Client: The target is ribosome-binding factor A from Candidatus Hakubella thermalkaliphila: MVRVKSIRVQRLEETIKEELSQLLHQKIKDPRIGFVTITDVELSPDLRRAVIFITIMGDDEEKEKTMAGLKSALGFLRGELDQRLKLKCSPALEFNLDRSIDKGLRIASLLKEIDRE

The starting antibody Fv is: VH: DVQLQESGPSLVKPSQTLSLTCSVTGDSFSENIWSWIRKFPGNRLEYMGYVNYGGNTFYNPSLKSRISITRDTSKNQYYLDLNSVTTEDTATYYCANRNLFYWGQGTLVTVSA VL: DIVLTQSPATLSVTPGNSVSLSCRASQSVLSLLHWYQQKSHESPRLLIKYGSTRESGIPSRFRGRGRGTRFRLSINSVETEDFGMYFCQQSNSPLATFGGGTKLEIK

Co-folded model of the target and the binder:
Amino acid sequence: MVRVKSIRVQRLEETIKEELSQLLHQKIKDPRIGFVTITDVELSPDLRRAVIFITIMGDDEEKEKTMAGLKSALGFLRGELDQRLKLKCSPALEFNLDRSIDKGLRIASLLKEIDRE
Amino acid sequence: DVQLQESGPSLVKPSQTLSLTCSVTGDSFSENIWSWIRKFPGNRLEYMGYVNYGGNTFYNPSLKSRISITRDTSKNQYYLDLNSVTTEDTATYYCANRNLFYWGQGTLVTVSA
Amino acid sequence: DIVLTQSPATLSVTPGNSVSLSCRASQSVLSLLHWYQQKSHESPRLLIKYGSTRESGIPSRFRGRGRGTRFRLSINSVETEDFGMYFCQQSNSPLATFGGGTKLEIK
């Protein structure tokens, strides 16, 4: 059975993607955190968790430092997101590297999404 | 707030190295990345690159073989070196913070014999 | 590189009239698109950040909108101080890029 996201869930994912991208650009000052691009946001069905897929510029050491900095900033980012979204309980955040963009050769993303729309 | 000021020569001869300094005052502790941008005659803007507080750099690929951006955190200064300049490097050079919301006043550098 | 294409290149307007400037990105920049004004012999002045957020001190006649690849800057009731160059800039890549600019001039 294919799970269908509601329009409201999709809009919230897009809003989280935009607001977090702004927060990362504007308010993150941790020197461990390099250049981060958000590629996708996936909310859990109960809206209590959000997985934030990112790409990080740099080598493996820079990526590790950035992931550590983002992990230490989760509380700050969630608090800022709460204020921007006007939610009483925003989802808990988790950052995952988007391996498909990092490798550049992921067949499912390039062939299915671009060519067969 | 952060204030940035470019300094260096206004005239550089072809084949020489263009060297500029950006002096940062104010709350520089809140910024971890410092950038160089230039504006050519004709109003085209080009991002040149950055250095972060830890000394890591990113350079515009079009400049990578000629550019070096460094910093001295004890002086709150960042530096641009552009090697082997030609007249096409004549531009107004700006330093700016990471998000490009704070810019220096700019310094015109003319490259001519 | 993310290419930003601004149109029109030049826009002539009588003060009091309203204008709209366009910026189109070659790929999505989410909402990470910013607008600057630059007058002769001055550094760029930030007007709008993140597509639609006015910077502190910017008059409300300036309004930005858009997301993804298409953005607009509107200036309602243009004043004589508004003439000059306008640039868009994206920050969704390590290589920041700028549009070619729109010159706003008196008609």

Where does it sit?

Consultant: The site spans a helical stretch from K17 to Q26, the following loop through F35, and nearby T37, I38, M57 and E62. Numbering is sequential along each chain. Antibody residues carry VH or VL, and the others are the target's. Every structure and change in binding here is computed, with no measurement to confirm it.

Client: Round one changes VL Y to V at position 50 and P to R at position 94. What happens?

Consultant: Predicted binding is far weaker. VL Y50 originally lies against Q22, H25 and Q26 and hydrogen-bonds to H25, while VL P94 rests on F35 and M57. The variant cannot be placed reliably, and neither replacement can be singled out.

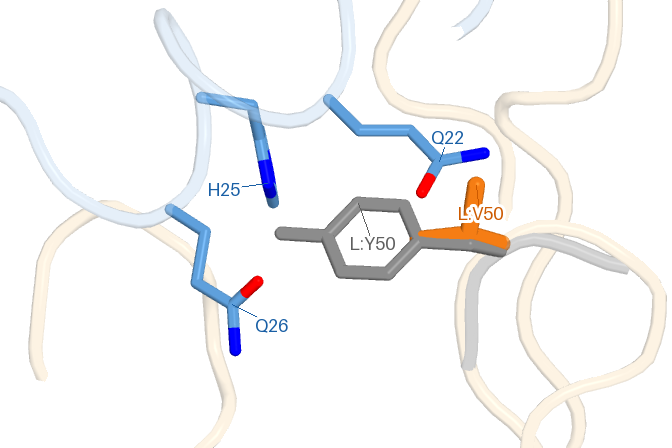
VL Y to V at position 50, overlaid on the earlier pose near Q22, H25 and Q26, with the old side chain gray, the new orange and the target blue. The close-ups each come from a single predicted structure, whose polar contacts are dashed; the text counts only contacts that most of the models share.

Client: What about VL L to E at position 32, with P to L at position 94?

Consultant: That ranks far worse, with no dependable pose. VL L32 covers S21, Q22 and H25, where burying a charge may be costly, but either replacement could be responsible.

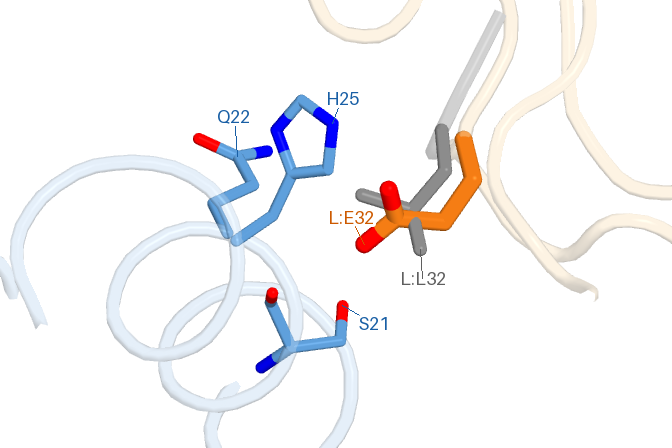
VL L to E at position 32, overlaid on the earlier pose near S21, Q22 and H25.

Client: And VH R to I at position 98?

Consultant: It comes out far behind in the prediction. This CDR-H3 arginine only grazes I28, I33, G34 and F35. Isoleucine brushes H25 instead, and VH N99 gains a hydrogen bond there. Such light contacts don't explain the drop.

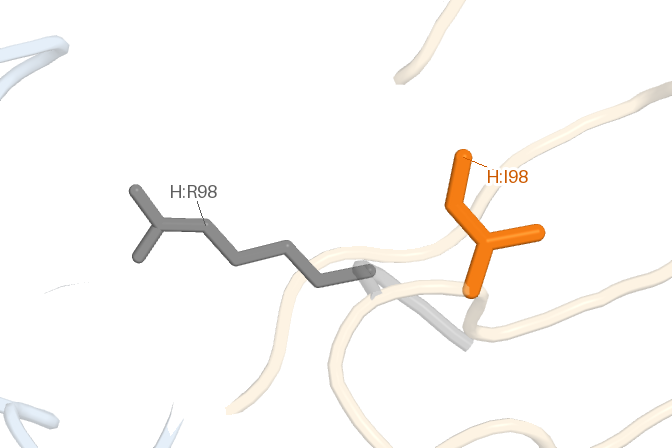
VH R to I at position 98, with the old binder overlaid on the new pose and no target residue near enough to draw.

Client: How does VL N to R at position 92 fare?

Consultant: It ranks better and becomes the running best. In CDR-L3, asparagine merely skims F35 and T37. With arginine, the residue's backbone hydrogen-bonds to T37, and it also bonds to the I38 backbone. These links apparently outweigh the like charge of nearby K17 and the lost contact between VL L32 and H25.

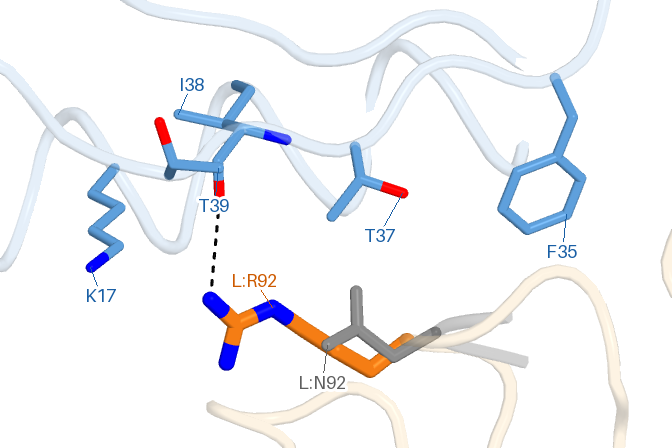
VL N to R at position 92, with K17, F35, T37 and I38.

Client: Building on that, what about VH N to R at position 52?

Consultant: Predicted binding is weaker, so asparagine stays. Its hydrogen bond from CDR-H2 to E62 gives way to a salt bridge, plus a bond to the R32 backbone. VH S30 loses contact with K29, though that doesn't clearly account for the result.

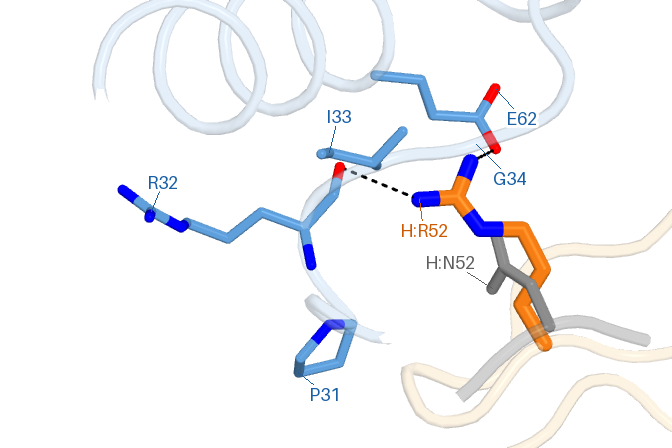
VH N to R at position 52, with P31, R32 and E62.

Client: Suppose VH R to Q at position 98 accompanies VL L to I at position 32?

Consultant: The pair ranks far worse and has no trustworthy pose. Beforehand, VH R98 grazes L24, H25, I33 and G34, and VL L32 meets S21 and Q22. Losing the arginine is a plausible cause, given round three, but isn't isolated here.

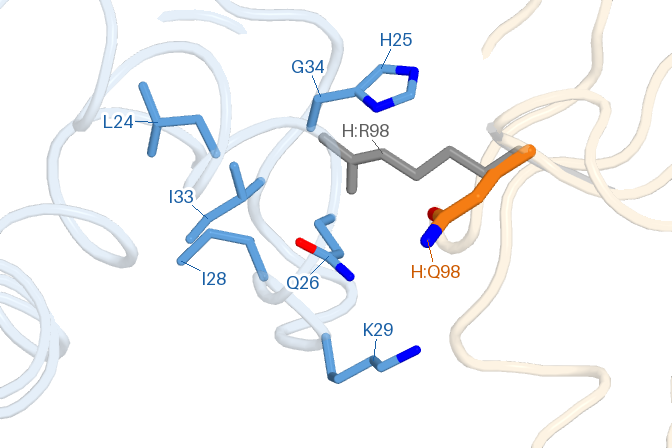
VH R to Q at position 98, overlaid on the earlier pose near L24, H25, I33 and G34.

Client: What does VH N to R at position 99 do?

Consultant: It comes out level in the prediction and isn't kept. Arginine retains the H25 contact and reaches Q26, hydrogen-bonding to its backbone. Repulsion from nearby K29 may cancel the benefit.

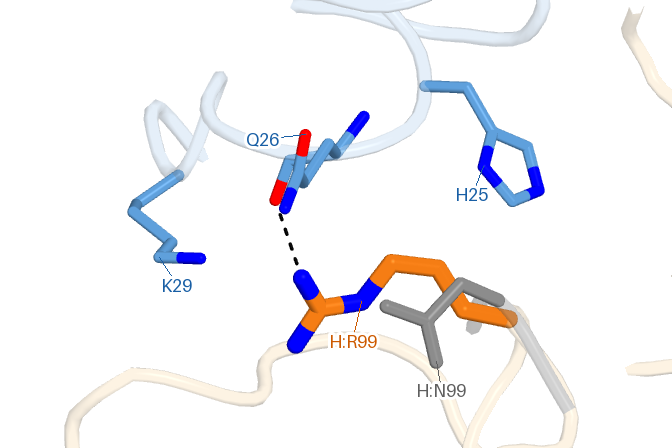
VH N to R at position 99, with H25, Q26 and K29.

Client: And VL S to F at position 93, with P to M at position 94?

Consultant: Predicted binding is about the same, so the running best stands. Serine just brushes F35, whereas phenylalanine leans on T37. Methionine covers F35 and M57 as proline does. The extra bulk brings no evident advantage.

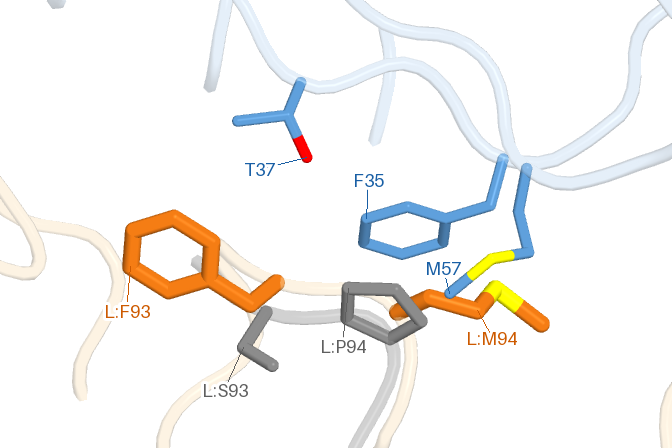
VL S to F at position 93 and P to M at position 94, with F35, T37 and M57.

Client: How about VH I to W at position 33, together with N to R at position 99?

Consultant: This comes out ahead in the prediction, and both carry forward. In CDR-H1, isoleucine hardly reaches G34 and F35, while tryptophan settles against them. VH R99 again bonds to the Q26 backbone. Since that replacement alone is neutral, tryptophan probably supplies the gain, its broad ring suiting the exposed glycine backbone and aromatic neighbor.

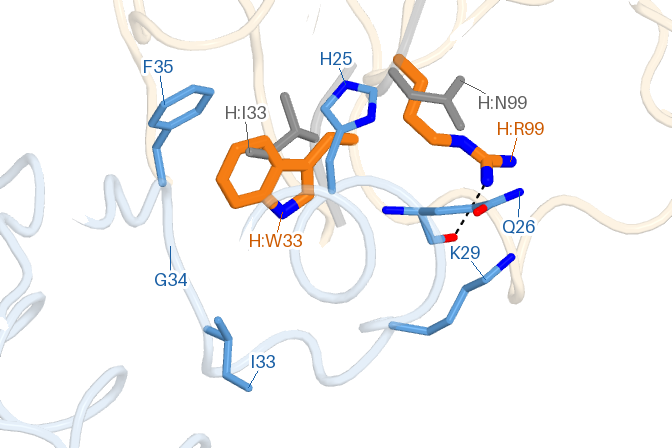
VH I to W at position 33 and N to R at position 99, with H25, Q26, K29, G34 and F35.

Client: What follows from VH N to L at position 32 and VL S to G at position 31?

Consultant: They rank about the same and aren't retained. Leucine trades a hydrogen bond to the K29 backbone for contact with P31, and glycine gives up serine's bond to Q22. Possibly in compensation, VL L30 meets S21 and bonds through its backbone to Q22, while VL L32 regains H25.

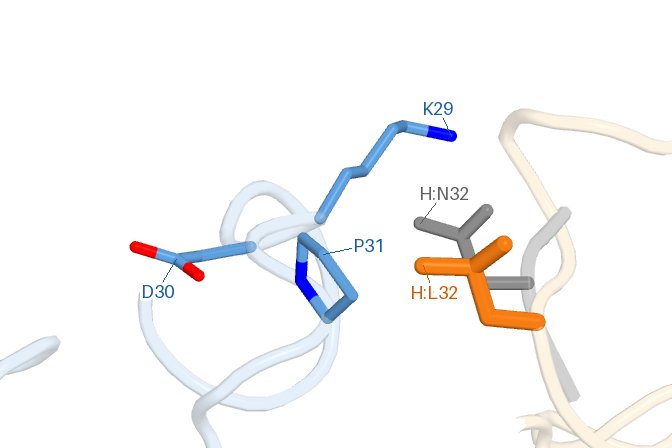
VH N to L at position 32, with K29, D30 and P31.

Client: And VL Y to L at position 50?

Consultant: Predicted binding is much weaker. Leucine still touches Q22, H25 and Q26 from CDR-L2, but cannot hydrogen-bond to H25. Other contacts shift too: VH N32 loses its bond to K29, and VL S91 no longer rests against H25. Tyrosine's ring and hydroxyl seem to provide something a nonpolar aliphatic chain cannot.

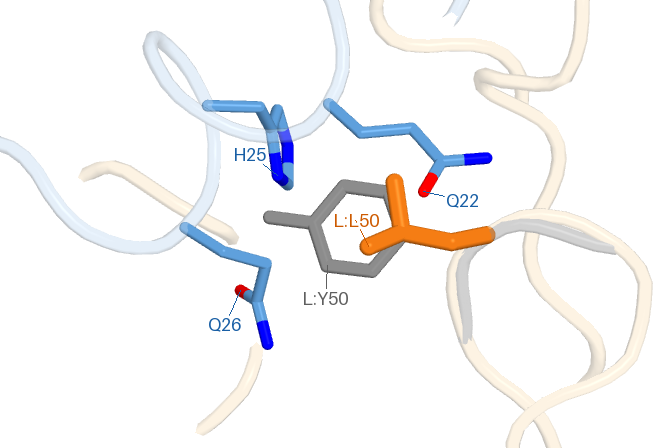
VL Y to L at position 50 near Q22, H25 and Q26, with the old binder overlaid on the new pose.

Client: What about VH N to R at position 52, with VL L to M at position 32?

Consultant: Together they rank better, giving a new running best. VH N52 has no stable contact by now, whereas arginine forms a salt bridge with E62 and bonds to the P31 and R32 backbones. Flexible methionine keeps S21 and Q22 and adds H25, although VL S91 loses its hydrogen bond there. The same arginine ranks worse in round five, so its value may depend on methionine or the intervening replacements. Neither can take sole credit.

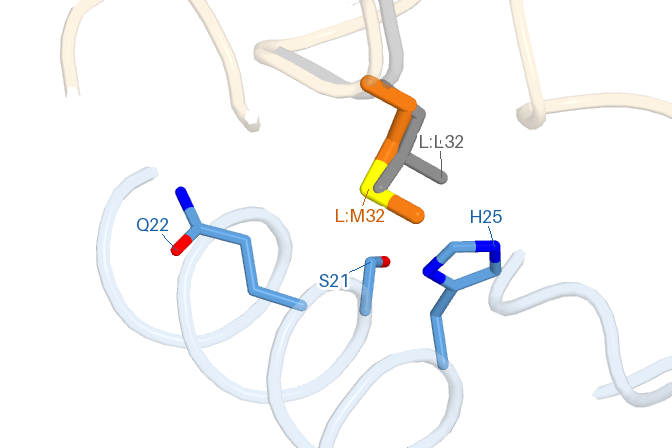
VL L to M at position 32, with S21, Q22 and H25.

Client: Does VH F to Y at position 58 matter?

Consultant: The prediction is essentially unchanged, and phenylalanine stays. Either ring lies against M57. The hydroxyl finds no partner, and VH R99 loses its bond to Q26.

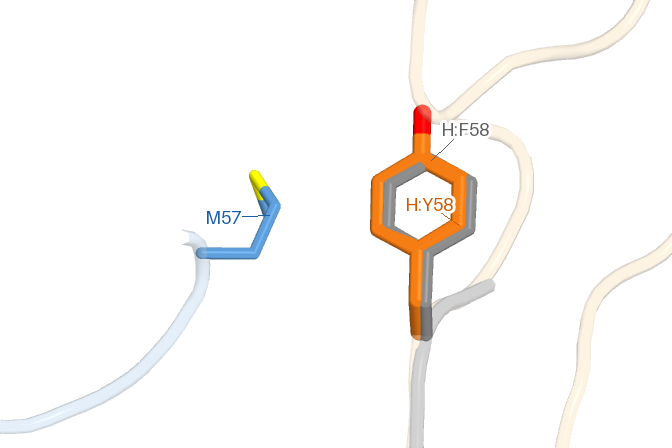
VH F to Y at position 58, with M57.

Client: And VL P to V at position 94?

Consultant: It ranks level, so proline remains. Valine makes similar nonpolar contact with F35 and M57, and a new bond from VH R98 to the L24 backbone brings no clear gain.

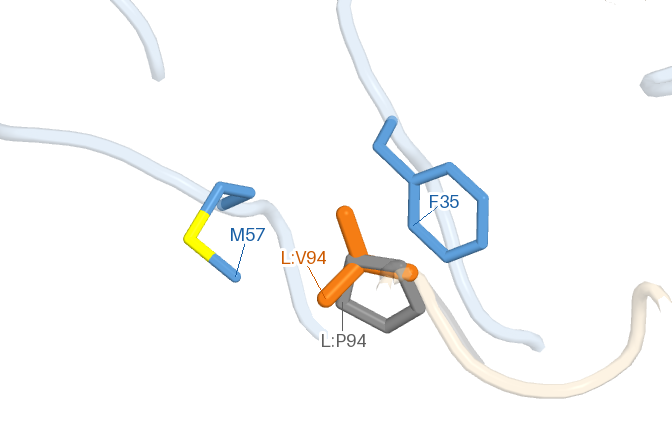
VL P to V at position 94, with F35 and M57.

Client: How does VL L to F at position 30 do?

Consultant: It comes out behind in the prediction. Phenylalanine adds S21 to leucine's contacts with K17 and E18, but hydrogen bonds disappear from VH R52 to R32, VL S31 to Q22 and VL R92 to I38. The larger ring may nudge the antibody out of position.

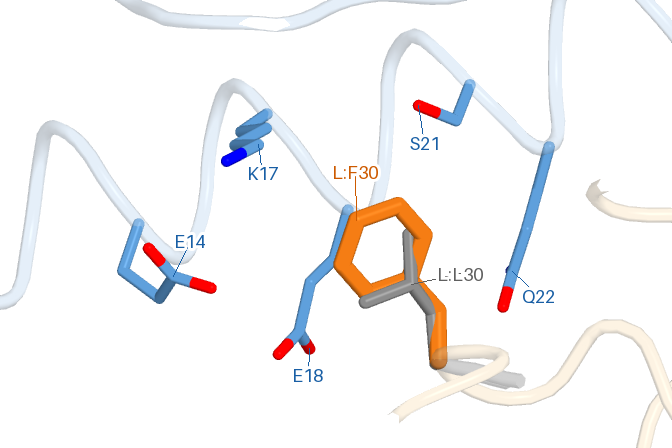
VL L to F at position 30, with K17, E18, S21 and Q22.

Client: Which design is best overall?

Consultant: Round twelve's, which ranks far better than the start and has a confidently predicted interface. It carries the new VH W33, R52 and R99, and VL M32 and R92: VH: DVQLQESGPSLVKPSQTLSLTCSVTGDSFSENWWSWIRKFPGNRLEYMGYVRYGGNTFYNPSLKSRISITRDTSKNQYYLDLNSVTTEDTATYYCANRRLFYWGQGTLVTVSA VL: DIVLTQSPATLSVTPGNSVSLSCRASQSVLSMLHWYQQKSHESPRLLIKYGSTRESGIPSRFRGRGRGTRFRLSINSVETEDFGMYFCQQSRSPLATFGGGTKLEIK

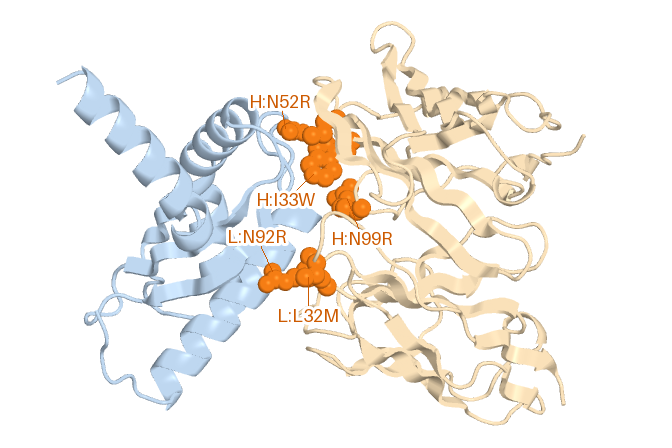
The final complex, with the target pale blue, the binder pale orange and the side chains that differ from the start as orange spheres.

Client: So what does this target want?

Consultant: The predictions favor surrounding H25 and its helix neighbors with tyrosine at VL 50, an uncharged chain such as methionine at VL 32, and arginine at VH 98, which ends up bonded to the H25 backbone. They favor a broad aromatic at VH 33 against G34 and F35, and arginine at VL 92 reaching the I38 backbone. VL R67 pairs with E18, while arginine at VH 52 suits E62 only in some settings. Near M57, either phenylalanine or tyrosine serves at VH 58, and proline or valine at VL 94. They disfavor aliphatic replacements for VL Y50, removing VH R98, and a bulky ring at VL 30.